# Nanobody replacements at the surface of translation initiation factor IF-1

The surface covered by the nanobody was a largely hydrophobic patch, edged with polar and charged residues, on translation initiation factor IF-1 from endosymbiont GvMRE of Glomus versiforme. All structures described here, and all gains, losses and neutral effects, were computed rather than measured.

Target sequence: MMSKKTIFLEEEGKIVKKYNVNSFQVQLTKNNLLVTADIANRLKSKDKRWKKIMEGDKVLVEIPLGDLKGRIIGLLS

Starting nanobody sequence: EVQLVESGGGLVQAGESLRLSCAASGSIAGIIVSGWYRQPPGKQREGVAAISSGDRTGYAESVKGRFAISKANAKNTVYLQMNSLRPEDTAVYYCKVIKGNSAYWGQGTQVTVSS

Predicted starting complex, target first:
Amino acid sequence: MMSKKTIFLEEEGKIVKKYNVNSFQVQLTKNNLLVTADIANRLKSKDKRWKKIMEGDKVLVEIPLGDLKGRIIGLLS
Amino acid sequence: EVQLVESGGGLVQAGESLRLSCAASGSIAGIIVSGWYRQPPGKQREGVAAISSGDRTGYAESVKGRFAISKANAKNTVYLQMNSLRPEDTAVYYCKVIKGNSAYWGQGTQVTVSS
Repeated sequence: MMSKKTIFLEEEGKIVKKYNVNSFQVQLTKNNLLVTADIANRLKSKDKRWKKIMEGDKVLVEIPLGDLKGRIIGLLS
Repeated sequence: EVQLVESGGGLVQAGESLRLSCAASGSIAGIIVSGWYRQPPGKQREGVAAISSGDRTGYAESVKGRFAISKANAKNTVYLQMNSLRPEDTAVYYCKVIKGNSAYWGQGTQVTVSS
């Protein structure tokens, strides 16, 4: 089991730029701040729509205190 | 560049409370998450609590119900209220923020809880 010694927070956001099939710029809904996020492996396993994520899609982003990148963990639209 | 200054640590007895402060200065716009780590003696640094720019909060299981993270945006300060302290909470507590693609750390403040 991989041990993670950090705290994770979830925020809603909207895809505003696609860097590649796995990596995106997400604008957080509440404050319009921009984060870079990769698609979480657990989302890839449970929702095959992850390959079709594009600008405008609403997503749930996991933002760690211990890492510089977020993770897209859900599709909200 | 973000500078973080922690304060509020000290020596207390079990069951007492402390409030840690982390004042941020410099280029502080765009902080996406702020939080606290601690490093107990002889152990790895571990996450304690975090607050997002959207005011979501999260806690390590060992501190839930006893610790509360908050912020005062007008003062650019993040607080950790630590209640019902236990000897196992003894550690150096570090403030950390994430801005853009960079992490910034304070220098740490010692909290010692005696039985």

Numbering runs sequentially along each chain and follows no antibody scheme. In the starting model, the nanobody's CDR2 lay against target I7, L9 and E11 and formed hydrogen bonds with E10, E11, K30 and N31. CDR1 covered target L33, V35, I63 and L65, while CDR3 met L65 and L68. Framework residues Y37 and G47 were hydrogen-bonded to target T6 and K5, respectively.

Every replacement was made in the nanobody, and each mutant was built from and compared with the current lead, initially the starting design.

## I51D, S52V and K96R

The mutant combining I51D and S52V in CDR2 with K96R in CDR3 was predicted to bind far worse. It had no reliable docked position, so only the old contacts could guide interpretation. Nanobody I51 had just grazed target L9, S52 had touched L9 and hydrogen-bonded to E11, and K96 had bonded to the backbone of L65. Valine lacks serine's hydroxyl, aspartate puts charge at a hydrophobic position, and arginine is bulkier than lysine. Any of these could have contributed.

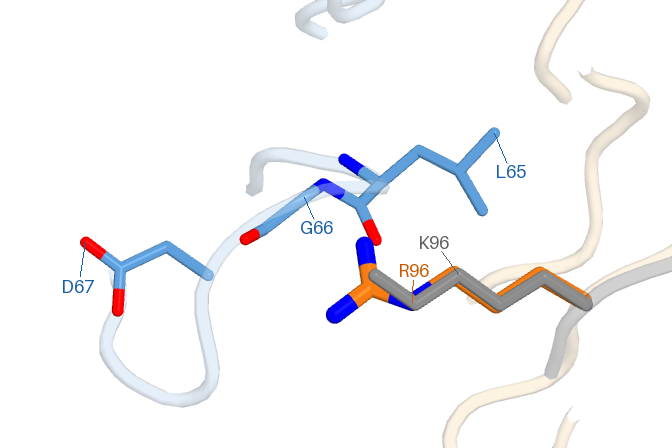
K96R laid onto the earlier design's pose near target L65, G66 and D67, with the old side chain gray, the new one orange and target residues blue. Only one of the repeated predictions is pictured each time, with dashes for its possible hydrogen bonds; the text follows the consensus of the predictions, so the two can differ.

## S53L and G54N

Replacing adjacent CDR2 residues through S53L and G54N was strongly disfavored by the calculation. Nanobody S53 had hydrogen-bonded to target N31 through both side chain and backbone, and the backbone of G54 had bonded to E11 and K30. The mutant could not be placed with confidence. Larger residues may have crowded this closely fitted turn, although their separate effects were unresolved.

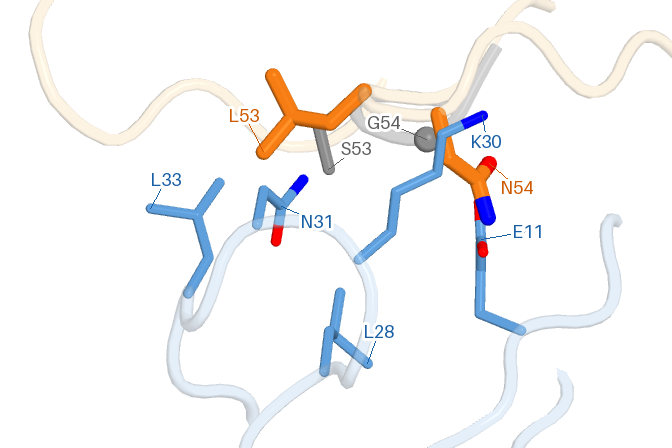
S53L and G54N laid onto the earlier design's pose beside target E11, L28, K30, N31 and L33.

## D55A

With D55A alone in CDR2, the nanobody was less likely to bind, by the model. The aspartate had made only marginal contact with target E11 and K30, yet the alanine mutant had no dependable binding geometry. Such light contacts did not explain the loss. The carboxylate may have supported the CDR2 turn or offered a loose attraction to K30.

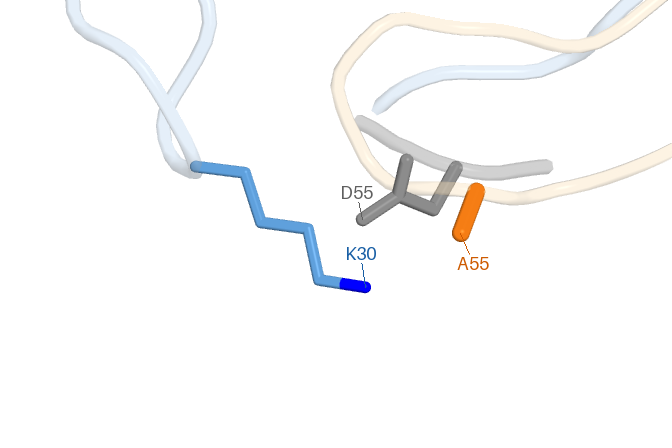
D55A near target K30.

## D55A and Y59R

Pairing D55A with Y59R, also in CDR2, ranked worse than the current lead. Nanobody Y59 had only brushed target I7, and the placement of the mutant was again uncertain. Because D55A was already unfavorable alone, the result showed little about arginine except that it did not rescue the design.

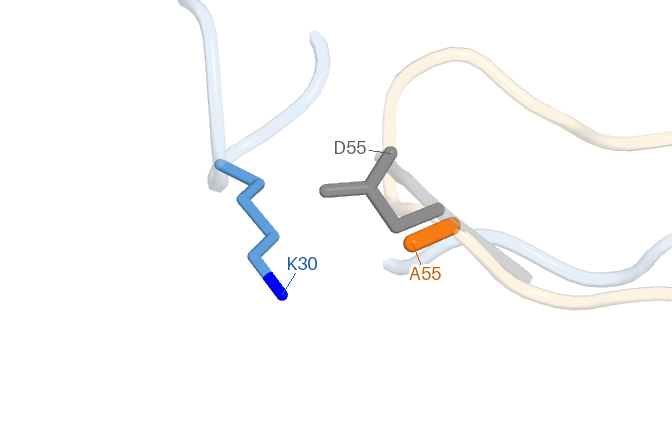
D55A, in the double mutant, near target K30.

## S34D

The CDR1 replacement S34D was predicted to destabilize the complex severely. Nanobody S34 had sat at the margin of target L65, and no convincing arrangement emerged for the mutant. A carboxylate beside a leucine would probably give up water without gaining a partner, and the larger side chain may also have lacked room.

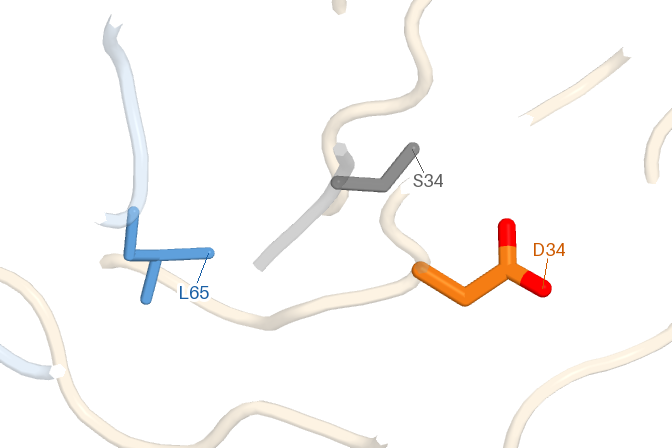
S34D next to target L65.

## R56K

R56K in CDR2 was favored by the calculation and became the current lead. Arginine had hydrogen-bonded to the backbone of target E10, and lysine did the same. The contacts therefore did not account for the gain, though they showed that a slimmer cationic group could serve as the donor.

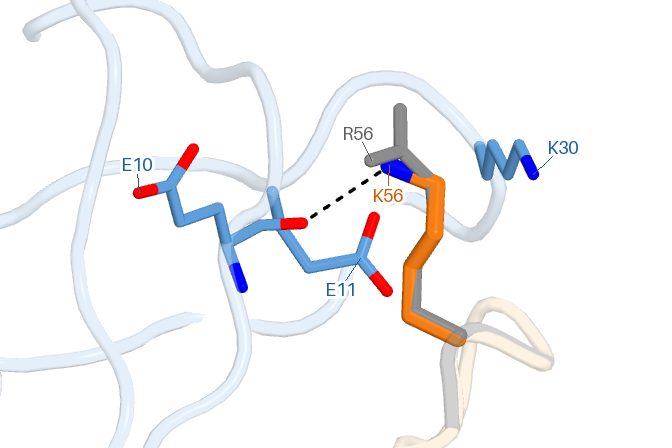
R56K with target E10, E11 and K30.

## K96F

The K96F mutant in CDR3 ranked far worse. Lysine had both rested against target L65 and hydrogen-bonded to its backbone. Phenylalanine touched L65 and G66 but could not supply that bond. Elsewhere, nanobody V33 traded target L65 for L9, Y37 gained contact with G66, and the framework bonds to target T6 and K5 disappeared. An aromatic ring was apparently a poor substitute for a flexible chain whose tip could satisfy a backbone carbonyl.

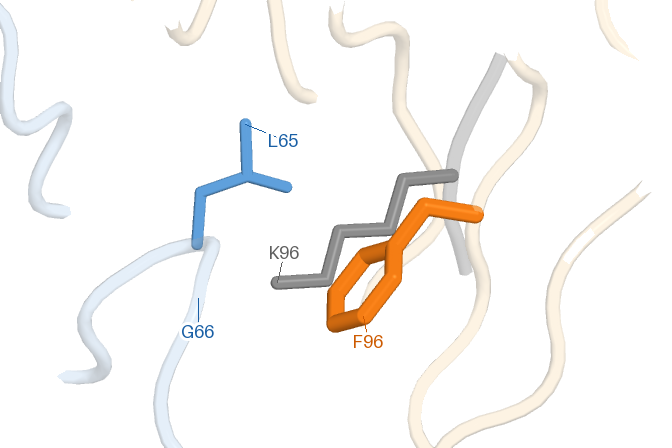
K96F against target L65 and G66.

## I51L and N101L

Together, I51L in CDR2 and N101L in CDR3 were predicted to stabilize the complex, and both entered the current lead. Position 51 remained only lightly in touch with target L9. At position 101, asparagine had scarcely reached target L68, whereas leucine nestled against T36 and L68. This added nonpolar contact was the more plausible source of the gain, although neither replacement was tested alone.

The improvement came despite the loss of nanobody K96's packing against target L65 and of the framework bonds to T6 and K5. Those framework bonds thus seemed dispensable.

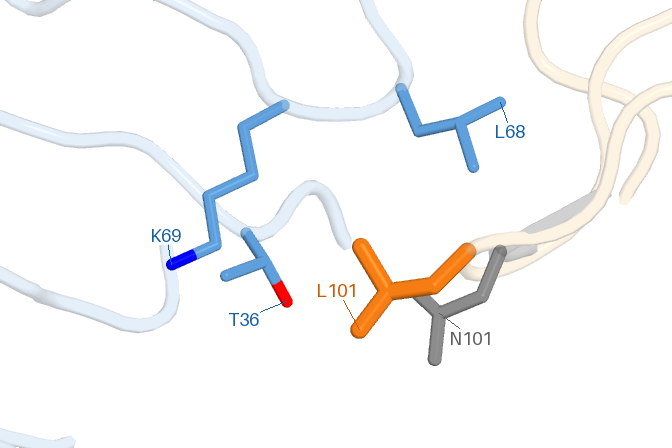
N101L among target T36, L68 and K69.

## L51I, S52T and S102N

A mutant with L51I and S52T in CDR2 and S102N in CDR3 was predicted to bind worse. Threonine preserved serine's contacts with target L9 and E11, including the hydrogen bond to E11. Positions 51 and 102 stayed peripheral to target L9 and L68, respectively, and nanobody K96 regained its packing against L65. Nothing in these contacts explained the decline.

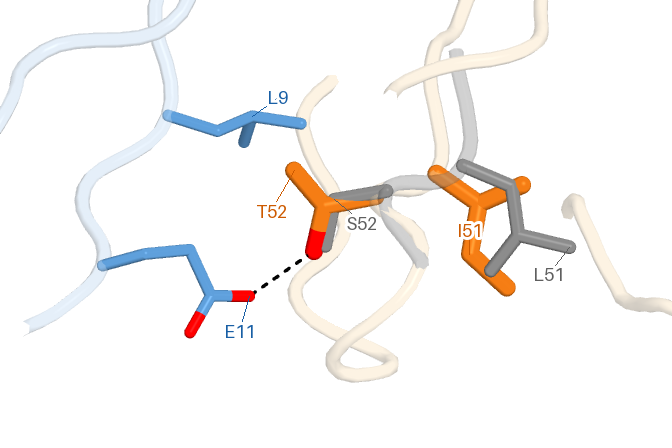
S52T and L51I near target L9 and E11.

## S52T and S102N

The calculation also disfavored S52T and S102N when L51 was retained. Nanobody T52 again kept the interactions with target L9 and E11, and N102 merely skirted L68. The penalty therefore did not require L51I, but the contacts could not show which of the other replacements caused it.

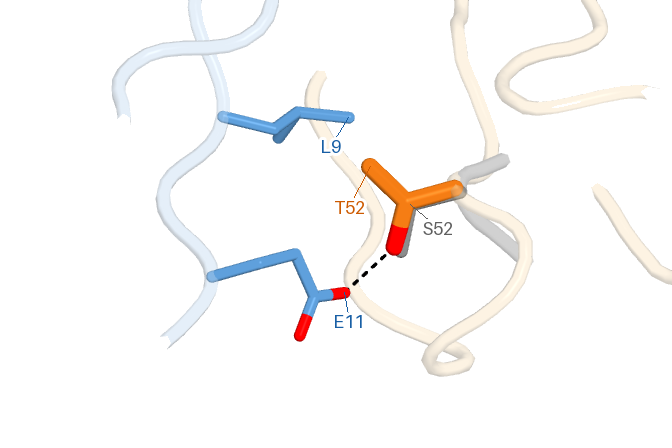
S52T beside target L9 and E11.

## L51I, S52T and G58D

The CDR2 combination of L51I, S52T and G58D ranked better and was carried forward as the current lead. Glycine at position 58 had offered minimal contact with target I7 and L9, whereas aspartate lay against F8 and L9. Nanobody T52 held the bond to target E11, and I51 had no persistent target contact. Nanobody I32 also gained packing against target I63, and K96 against L65.

Aspartate may have filled space that glycine left empty, perhaps with its charge facing solvent. The comparison with the earlier mutants suggested a benefit from G58D, a cost from S102N, or both, without separating them.

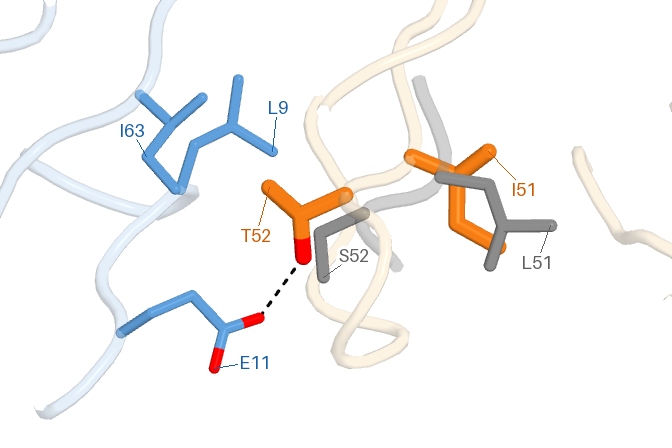
S52T and L51I with target L9, E11 and I63.

## S34I, D55L and D58T

Introducing S34I in CDR1 with D55L and D58T in CDR2 made the nanobody much less likely to bind, by the model. No trustworthy complex was obtained. Nanobody S34 and D55 had only fringe contacts with target L65 and E11, respectively, while D58 had covered F8 and L9. Positions 34 and 55 had each resisted an earlier replacement, so the loss could not be assigned to threonine at 58.

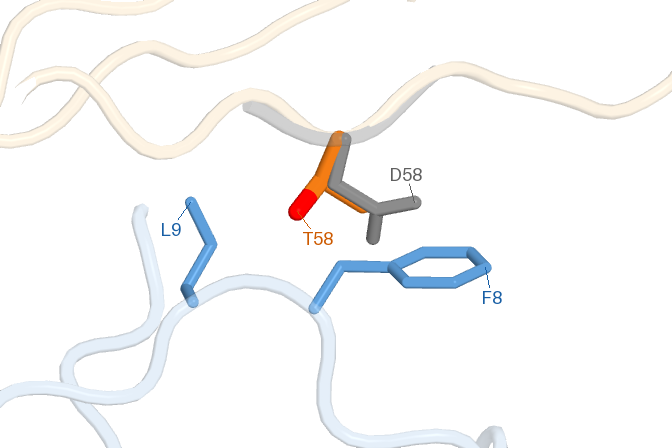
D58T laid onto the earlier design's pose near target F8 and L9.

## D58G, L101N and S102N

The reversions D58G and L101N, combined with S102N, ranked far worse. Glycine gave up the packing against target F8 and L9, leaving faint contact with I7 and L9. Asparagine at 101 hardly met target L68, where leucine had engaged T36, L68 and K69. Position 102 remained marginal, and new contact between nanobody A50 and target I7 did not compensate. The result was consistent with useful packing at 58 and 101, although S102N confounded the comparison.

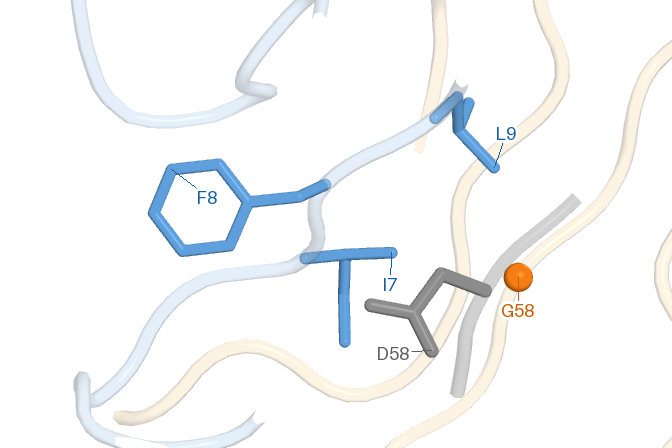
D58G near target I7, F8 and L9.

## I32Y, D58Q and L101F

I32Y, D58Q and L101F, one in each CDR, were together predicted to destabilize the complex strongly. Nanobody I32 had fitted against target V35 and I63, D58 against F8 and L9, and L101 against T36, L68 and K69. The model found no secure orientation for the mutant. Each replacement enlarged a side chain already in contact, so crowding was plausible but could not be localized.

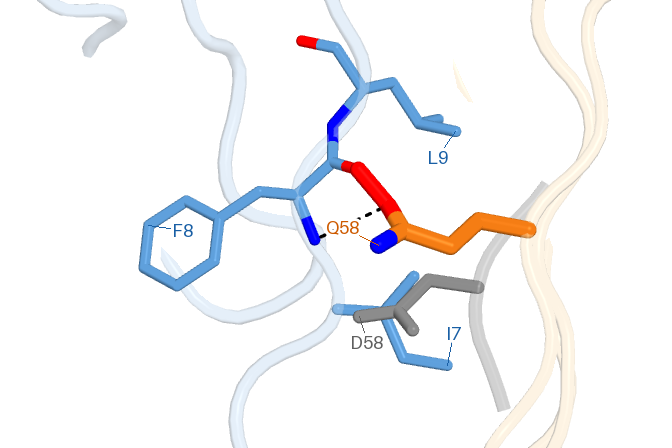
D58Q beside target I7, F8 and L9.

## S53L

On its own, S53L in CDR2 was predicted to bind far worse, and its position on the target was unresolved. Leucine could not reproduce the side-chain hydrogen bond from nanobody S53 to target N31, and its bulk may have disturbed the backbone bond as well. This replacement was therefore damaging in the model even with G54 intact.

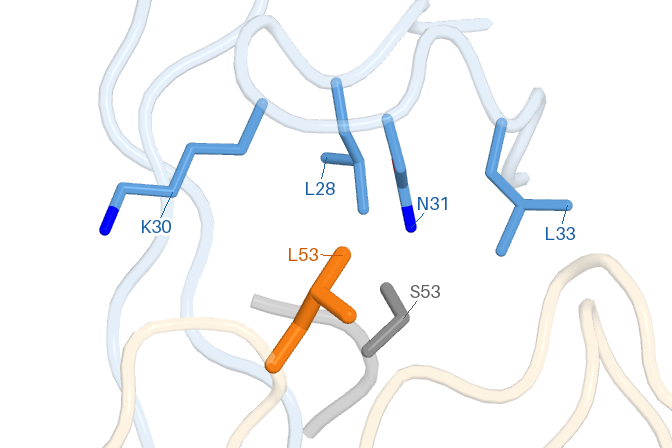
S53L laid onto the earlier design's pose among target L28, K30, N31 and L33.

## G35L and L101F

G35L in CDR1 with L101F in CDR3 was heavily disfavored by the calculation. Nanobody G35 had been just within reach of target L65, and L101 had rested against T36, L68 and K69. The mutant yielded no credible docking arrangement. Leucine may not have fitted where glycine sat, or the ring may have been too large at 101. Both mutants containing L101F fared badly, but neither isolated it.

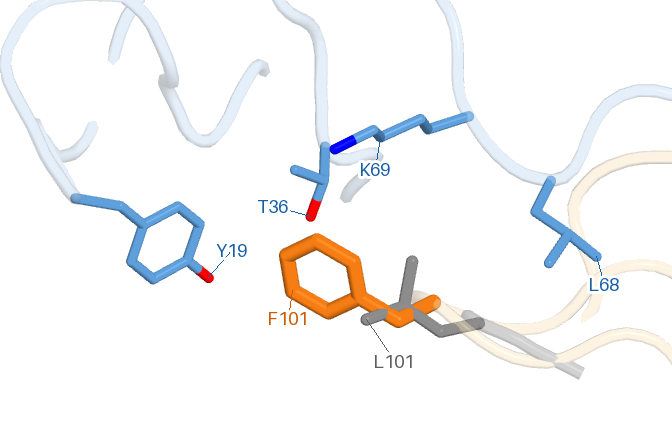
L101F near target Y19, T36, L68 and K69.

## The best design and the preferences of the surface

The best design came from the L51I, S52T and G58D mutant. It ranked far better than the start, had a confidently predicted interface, and differed from the start by S52T, R56K, G58D and N101L.

Final nanobody sequence: EVQLVESGGGLVQAGESLRLSCAASGSIAGIIVSGWYRQPPGKQREGVAAITSGDKTDYAESVKGRFAISKANAKNTVYLQMNSLRPEDTAVYYCKVIKGLSAYWGQGTQVTVSS

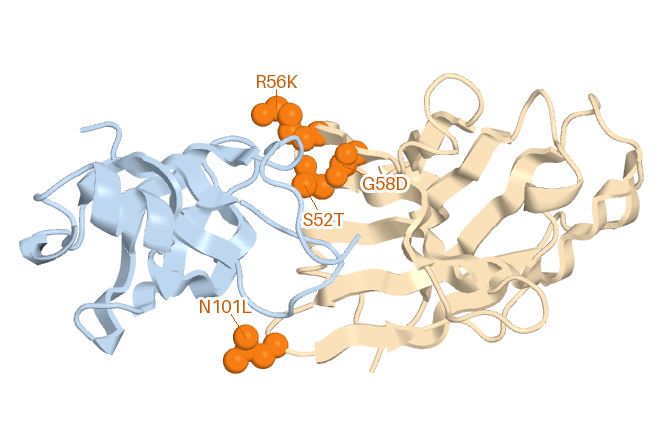
The whole final complex, with the target pale blue, the nanobody pale orange and the side chains that differ from the start as orange spheres.

The predictions favored compact nonpolar side chains over the target's hydrophobic patch. Nanobody I32, V33 and A50, together with Y37, covered target L9, V35, I63 and L65, while I98 and L101 covered L68. Designs with leucine at 101 and aspartate at 58, the latter against target F8 and L9, were preferred, although both residues arrived with other replacements.

At the polar edge, the favored arrangement had a small hydroxyl side chain at nanobody 52 for target E11, serine at 53 for N31, and glycine at 54 with its backbone bonded to E11 and K30. Lysines at 56 and 96 reached the backbones of target E10 and L65. Nanobody K56 and K64 lay near the like charges of target K30 and K4, respectively, with unknown cost.

The clearest things to avoid, by the model, were aspartate at 34, leucine at 53, phenylalanine at 96 and replacing D55 with alanine. Added bulk at 32, 35, 54, 58 or 101, and asparagine at 102, warranted caution because they appeared only in unfavorable combinations. Even lightly contacting positions could be sensitive, and the predictions favored adding close packing while preserving the CDR2 hydrogen bonds and the bond from nanobody K96 to target L65.